Interviewer: The target is a phosphoesterase from a Planctomycetota bacterium, possibly just one domain of it: MWIGVISDTAGVLPTPVMSIFDGVDYILHCGNIGDPSLLDELSQIAPITGVLGNGDNSSEYPFERTLFRKWFDVGVYMNYRVGDPMNLARTTKKEIEELDPQVVLFGGNGESFNNRVENRLFLNPGTGGRRRVKNPRTVGLLEIEGHSVRAEIVPLEPEL

The starting design is a 91-residue minibinder: MREYKRNYSEMSPEEIETKYKNAAEDIKMALEKPNELTPKQVKMLFNYALEALVELLHYEKEGKLDKKKAKKYKKEKEKLRKKYAEYLKKR

Computed backbone of the complex, before any changes:
């Protein structure tokens, strides 16, 4: 199973996202959506869900602040405001420990993240839309097969 | 509108088939009676029906769904995507 992971669109959906996510089974939005009509575009590729982040409100899609869901035997926790996986706030750490997810999806911070921390995969797909930082725009691809999980960060701009 | 649970890992293929068929029926009724559900609710129904089809097709890869059914659901998924794209254009 392949999952497209995007965050921080802030009202802009770059054209390369549509081709990078072609053929994925699900799309997950980690928050800071902006114009909810971009979710309509993404939903034509695959079923979509996600969480609300900075500047978001409950709109055309029934997203909440957090999400926990299993794909096969893999628990996936989503929260836009995880912050630094190497130094979790007490309340965030407690929630993650209680849910015991294998994957933590988040957003913000102005950069991507793809590393295991205490045997959990933490994935921030990076900025997938409106450019507000000098960092490259990116999305994530998450593969789940049985108990196995891997992810990659995919740049939206070609390296020239 | 019926409530659609999304705990597919706890469902049998038969339970997921029932969920898909219920969502497809609710979509049909919503399109025939265009003011009974909000656009948000209609998009949710399409999203949930497509989720159920994705989950069913993964059971075929595990050998837990009949190949004839998998071929049928693959065609239904494509038809449902086209119907959803048409719905989004009308809004």
């Amino acid at each position: 199973m392949w999952i497209g992971v995007i965050s921080d669109t802030a009202g802009v959906l770059p054209t390369p996202v549509m081709s990078i996510f072609d053929g994925v089974d699900y799309i997950l939005h980690c928050g800071n959506i902006g114009d909810p009509s971009l979710l309509d575009e993404l939903s034509q590729i695959a079923p979509i869900t996600g969480v609300l982040g900075n500047g978001d409100n409950s709109s055309e899609y029934p997203f909440e602040r957090t999400l926990f869901r299993k794909w096969f035997d893999v628990g996936v926790y989503m929260n836009y405001r995880v912050g630094d996986p190497m130094n979790l706030a007490r309340t965030t750490k407690k929630e993650i420990e209680e849910l015991d997810p294998q994957v933590v999806l988040f957003g913000g911070n102005g950069e991507s993240f793809n590393n295991r921390v205490e045997n959990r995969l933490f994935l921030n797909p990076g900025t997938g839309g409106r450019r507000r930082v000098k960092n490259p725009r990116t999305v994530g691809l998450l593969e789940i097969e049985g108990h196995s999980v891997r992810a990659e960060i995919v740049p939206l701009e070609p390296e020239l | 509108m019926r409530e659609y649970k999304r705990n597919y890992s706890e469902m049998s293929p038969e339970e997921i088939e029932t969920k898909y068929k219920n969502a497809a029926e609710d979509i049909k009724m919503a399109l025939e009676k265009p003011n009974e559900l909000t656009p948000k609710q209609v998009k949710m129904l399409f999203n949930y029906a497509l989720e159920a089809l994705v989950e069913l097709l993964h059971y075929e890869k595990e050998g837990k769904l009949d190949k004839k059914k998998a071929k049928k659901y693959k065609k239904e998924k494509e038809k449902l995507r086209k119907k959803y794209a048409e719905y989004l254009k009308k809004r």

How does it sit?

Designer: Its second helix lies across target P62, P47 and Y26, reaching M1 and F72. Its third helix meets the target helix carrying D40, S43 and Q44, and an early loop approaches target R69. All structures and outcomes here are predictions, with no measured affinities behind them.

Interviewer: Take E to D at position 51 with E to Q at 55. Binder E51 packs against target Y26 and P47 and forms a salt bridge with R69, while E55 hydrogen-bonds to Y26. Does the pair bring stronger binding?

Designer: No, predicted binding weakens. D51 keeps the bridge and hydrogen-bonds to Y26 but leaves P47, and Q55 loses its bond. Shorter reach or lost charge could be responsible.

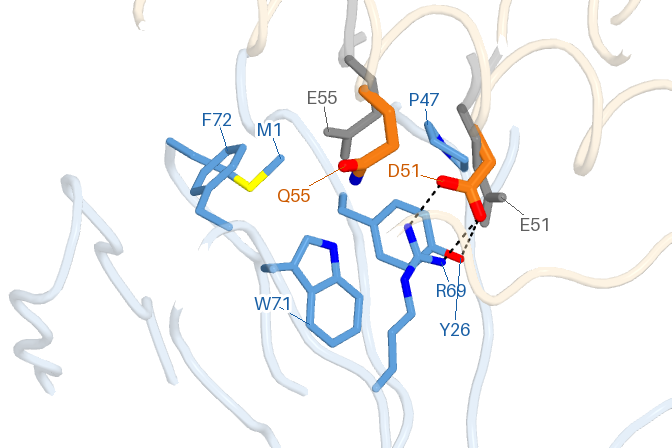
E to D at 51 and E to Q at 55 near target Y26, P47 and R69, with old side chains gray, new ones orange and target residues blue. The close-ups each come from a single predicted structure, whose polar contacts are dashed; the description keeps to bonds found in a majority of the models.

Interviewer: Suppose someone swaps in only E to N at 51, that same bridging glutamate. An upgrade?

Designer: No, a large predicted downgrade, with no reliable pose. Asparagine is both shorter and neutral, so length and charge probably both help here.

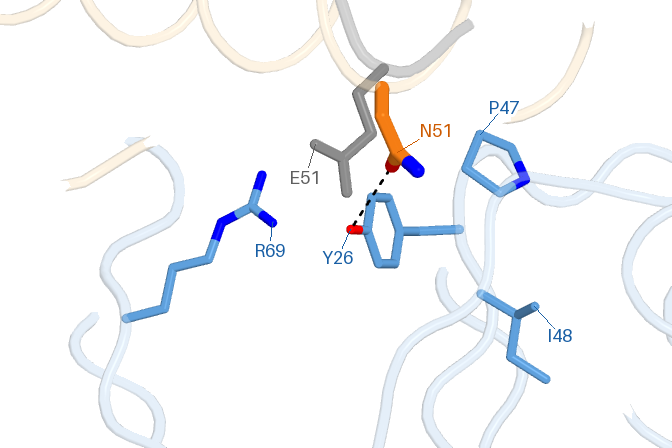
E to N at 51, beside target Y26, P47 and R69.

Interviewer: Binder E62 only grazes target F72. True or false: E to Q at position 62 outperforms the starting design.

Designer: True in the predictions, so it becomes the parent, the design that further edits build on. Q62 still just grazes F72, which explains little, though binder R81 gains a hydrogen bond to the target's Q44 backbone.

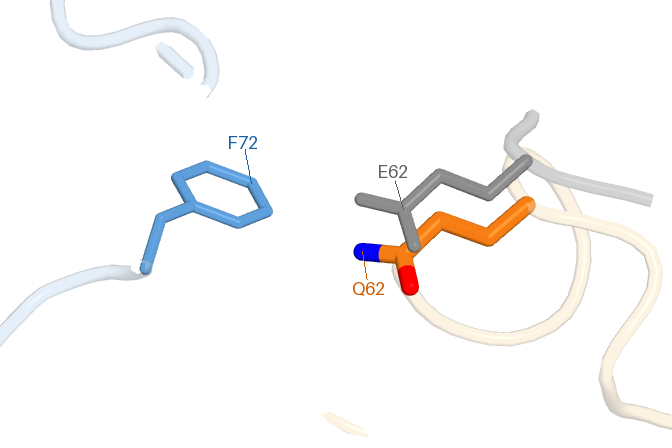
E to Q at 62, beside target F72.

Interviewer: Binder Y8 rests against target R69, and L50 against P47. Would you expect Y to L at 8 with L to R at 50 to loosen the hold?

Designer: Yes, the modelled hold loosens greatly. L8 makes no lasting contact, and R50 trades P47 for a hydrogen bond to the target's S43 backbone. A charged side chain may suit that nonpolar spot poorly, but either edit could be the cause.

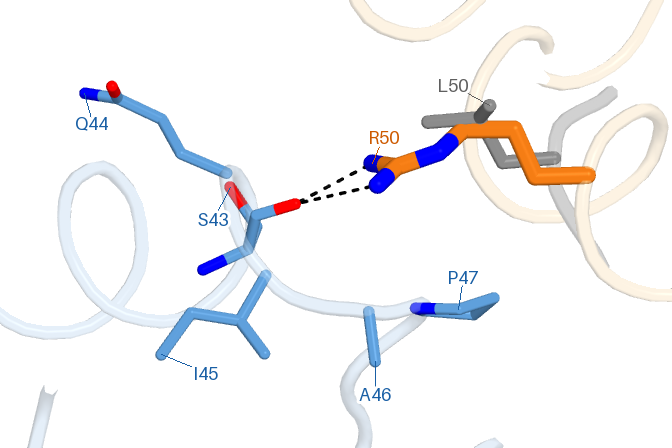
L to R at 50, near target S43 and P47.

Interviewer: Binder H58 packs against target M1 and F72, and R81 hydrogen-bonds to the Q44 and I45 backbone. Does H to L at 58 with R to K at 81 strengthen binding?

Designer: Yes, stronger binding is predicted, and this becomes the parent. L58 keeps M1, and K81 keeps I45. Binder E55 gains a hydrogen bond to target W71 and Q62 settles against F72, although E51 loses its salt bridge. Leucine plausibly suits the greasy methionine, but the edits can't be separated.

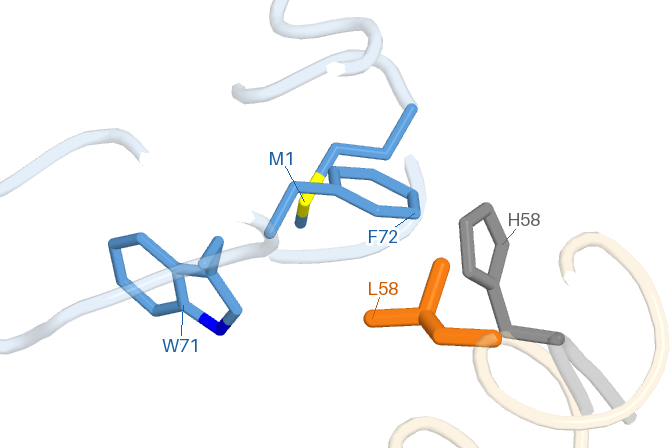
H to L at 58, near target M1, W71 and F72.

Interviewer: Binder R6 hydrogen-bonds to target T49 and lies against the like-charged R69, while K61 skims M1 and D25. Would R to Y at 6 with K to P at 61 be an upgrade?

Designer: No, a predicted downgrade. Neither new residue holds a target contact. Proline may disturb the second helix, outweighing any relief from charge repulsion.

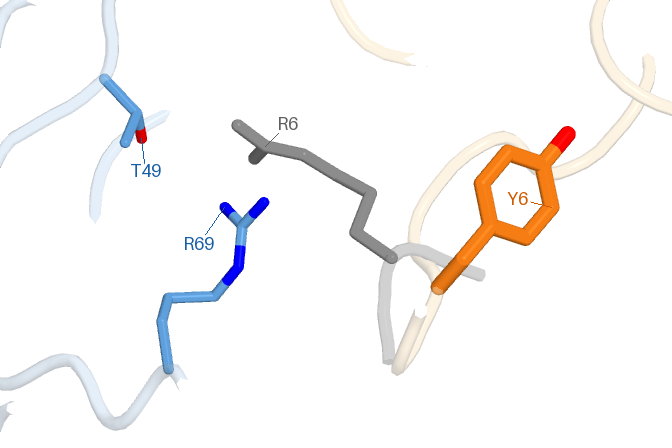
R to Y at 6, near target T49 and R69.

Interviewer: Binder L88 packs against target D40 and Q44. True or false: L to A at position 88 outperforms the parent.

Designer: False, they roughly tie in the predictions, and the parent stays. A88 still touches D40, and binder A85 picks up Q44, which may make the leucine's bulk dispensable.

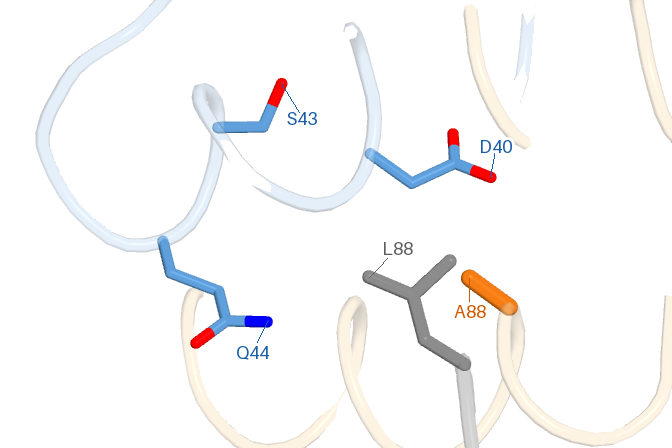
L to A at 88, near target D40 and Q44.

Interviewer: Would you expect L to E at position 58, the leucine against target M1, to loosen the hold?

Designer: Yes, the predicted hold is far looser. E58 finds no stable partner, and the binder takes a different pose. A carboxylate is probably costly on this hydrophobic patch.

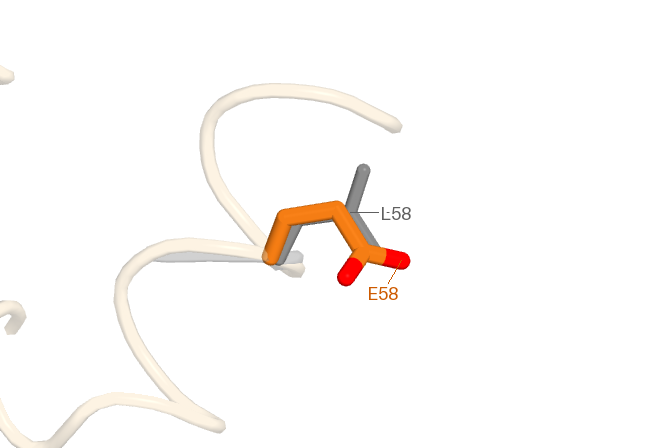
L to E at 58, with the old binder laid onto the new pose.

Interviewer: Binder N47 packs against target P47 and hydrogen-bonds to the I48 backbone. Does N to V at position 47 give stronger binding?

Designer: No, computed binding weakens. V47 only brushes those residues. Valine's side chain can't hydrogen-bond, so the target backbone likely misses its polar partner.

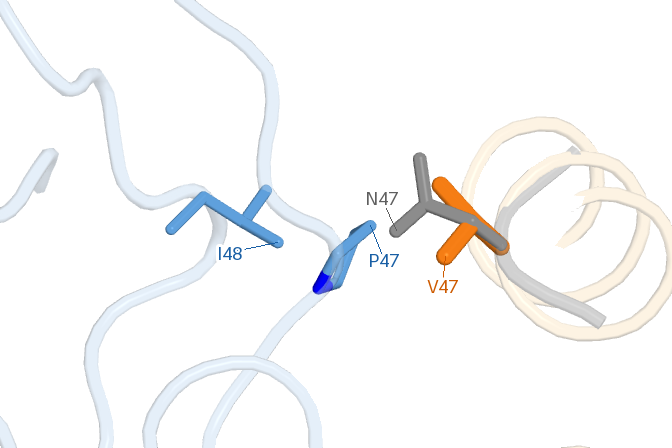
N to V at 47, beside target P47 and I48.

Interviewer: Suppose we swap in S to N at 9 and L to K at 88. Binder S9 touches target K70, and L88 still meets D40 and Q44. An upgrade?

Designer: No, a steep predicted downgrade. N9 hydrogen-bonds to target R69 and the F68 and K70 backbone, and K88 to the D40 backbone. However, binder K40 loses its packing on target Y61 and P62. The new bonds may come at the price of a poorer overall fit.

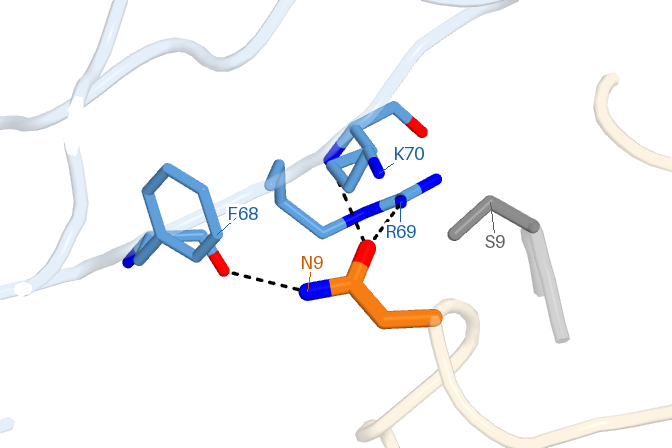
S to N at 9, near target F68, R69 and K70.

Interviewer: Besides that packing, binder K40 hydrogen-bonds to the target's S59 backbone, and L50 rests on P47. True or false: K to F at 40 with L to A at 50 beats the parent.

Designer: False, the predictions are about level, so the parent stands. F40 covers target E60, Y61 and P62, and A50 still touches P47. Nonpolar contact may suffice at both sites, though a gain could be masking a loss.

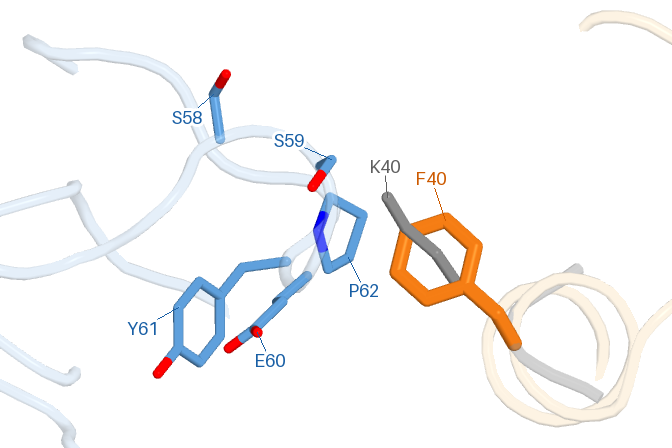
K to F at 40, near target E60, Y61 and P62.

Interviewer: Binder K61 skims target M1 and D25, and K81 bonds to the I45 backbone. Would K to S at 61 with K to L at 81 loosen the hold?

Designer: Yes, sharply, in the model. S61 grazes target F72, and L81 packs against Q44 without the backbone bond. That bond, which arginine and lysine both supply, may matter, although position 61 changes too.

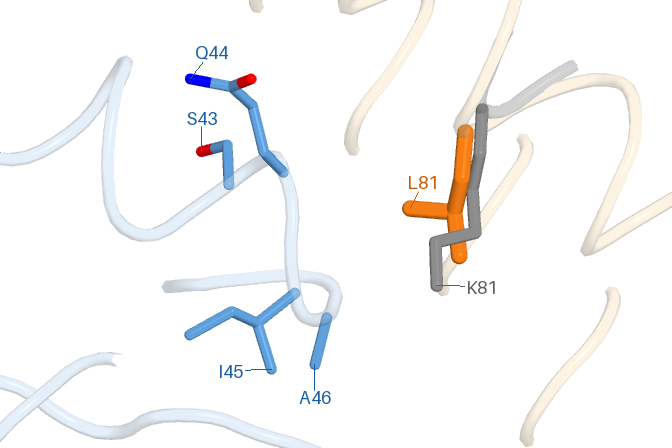
K to L at 81, near target Q44 and I45.

Interviewer: Does K to A at 40 with L to S at 88 strengthen binding? Those binder residues meet target S59, Y61 and P62, and D40 and Q44, respectively.

Designer: No, predicted binding weakens. A40 loses its contacts, and S88 hardly reaches D40. Since alanine is tolerated at 88, I suspect the lost bulk at 40, but serine could contribute.

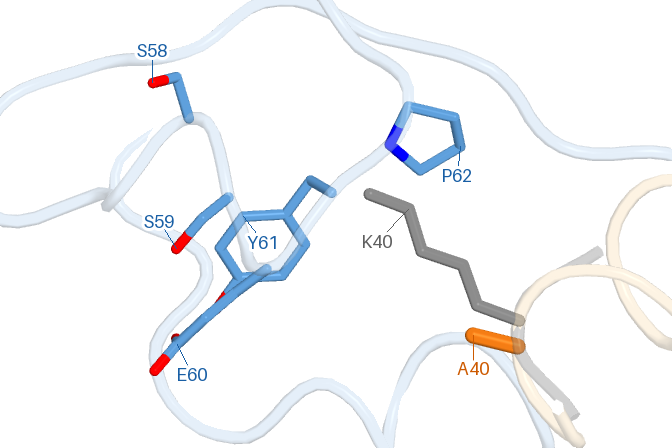
K to A at 40, near target S59, Y61 and P62.

Interviewer: Suppose we take R to T at 6 and D to P at 66. Binder R6 contacts target T49 and R69, while D66, in a loop, has no regular target contact. An upgrade?

Designer: Yes, a predicted upgrade, and the new parent. T6 only brushes R69, P66 stays clear of the target, and binder E51 regains its bridge to R69. Removing a positive charge may help, though the design with tyrosine at 6 does that too and falls short. Proline might also stiffen the loop, so neither edit gets sole credit.

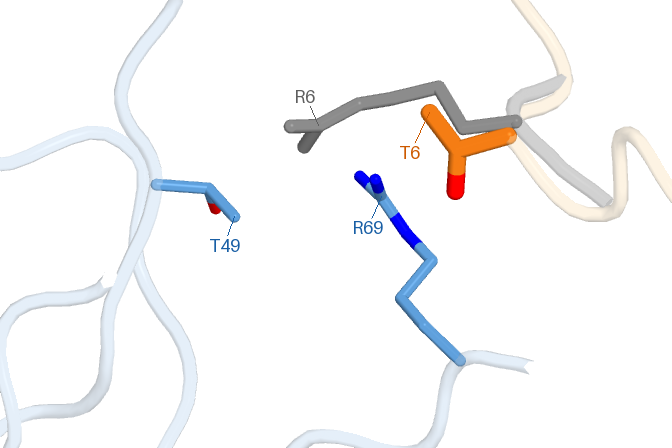
R to T at 6, near target T49 and R69.

Interviewer: Binder E55 hydrogen-bonds to target Y26 and W71 and packs against Y26. True or false: E to V at position 55 outperforms the parent.

Designer: False, it is predicted to underperform by a wide margin. V55 keeps no contact, and binder V54 slips off Y26. Valine presumably lacks both the reach and the hydrogen-bond acceptors these aromatic residues call for.

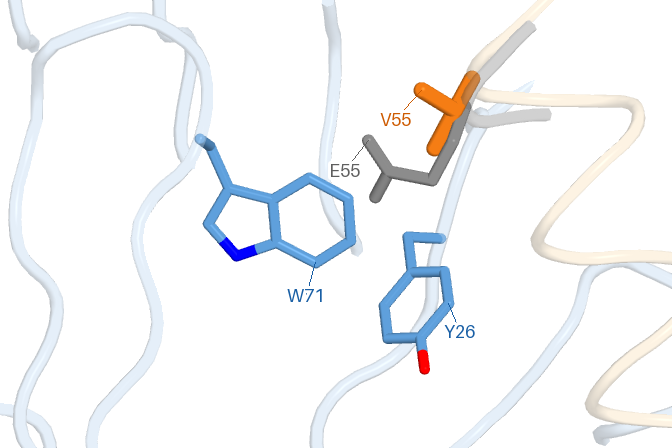
E to V at 55, near target Y26 and W71.

Interviewer: Which design is best overall?

Designer: The one carrying R to T at 6, H to L at 58, E to Q at 62, D to P at 66 and R to K at 81. Its predicted binding is far better than the starting design's, with a confidently modelled interface: MREYKTNYSEMSPEEIETKYKNAAEDIKMALEKPNELTPKQVKMLFNYALEALVELLLYEKQGKLPKKKAKKYKKEKEKLKKKYAEYLKKR

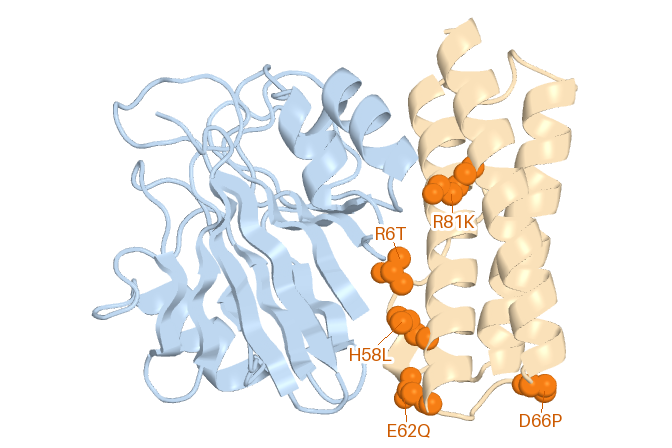
The final complex, with the target pale blue, the binder pale orange and side chains that differ from the start as orange spheres.

Interviewer: What does this target want from a binder?

Designer: The predictions favor a second helix with asparagine at 47 for the target's I48 backbone, glutamate at 51 for Y26 and R69, and glutamate at 55 for Y26 and W71. Around target M1 and F72, they favor leucine at 58 and glutamine at 62.

Paired edits suggest, less firmly, a long or bulky side chain at 40 against target Y61 and P62, a nonpolar one at 50 against P47, a hydrogen-bond donor at 81 for the I45 backbone, and a small neutral residue at 6. Position 88 can be leucine or alanine. The predictions argue against valine at 47 or 55, asparagine at 51, glutamate at 58 and, tentatively, proline within the second helix.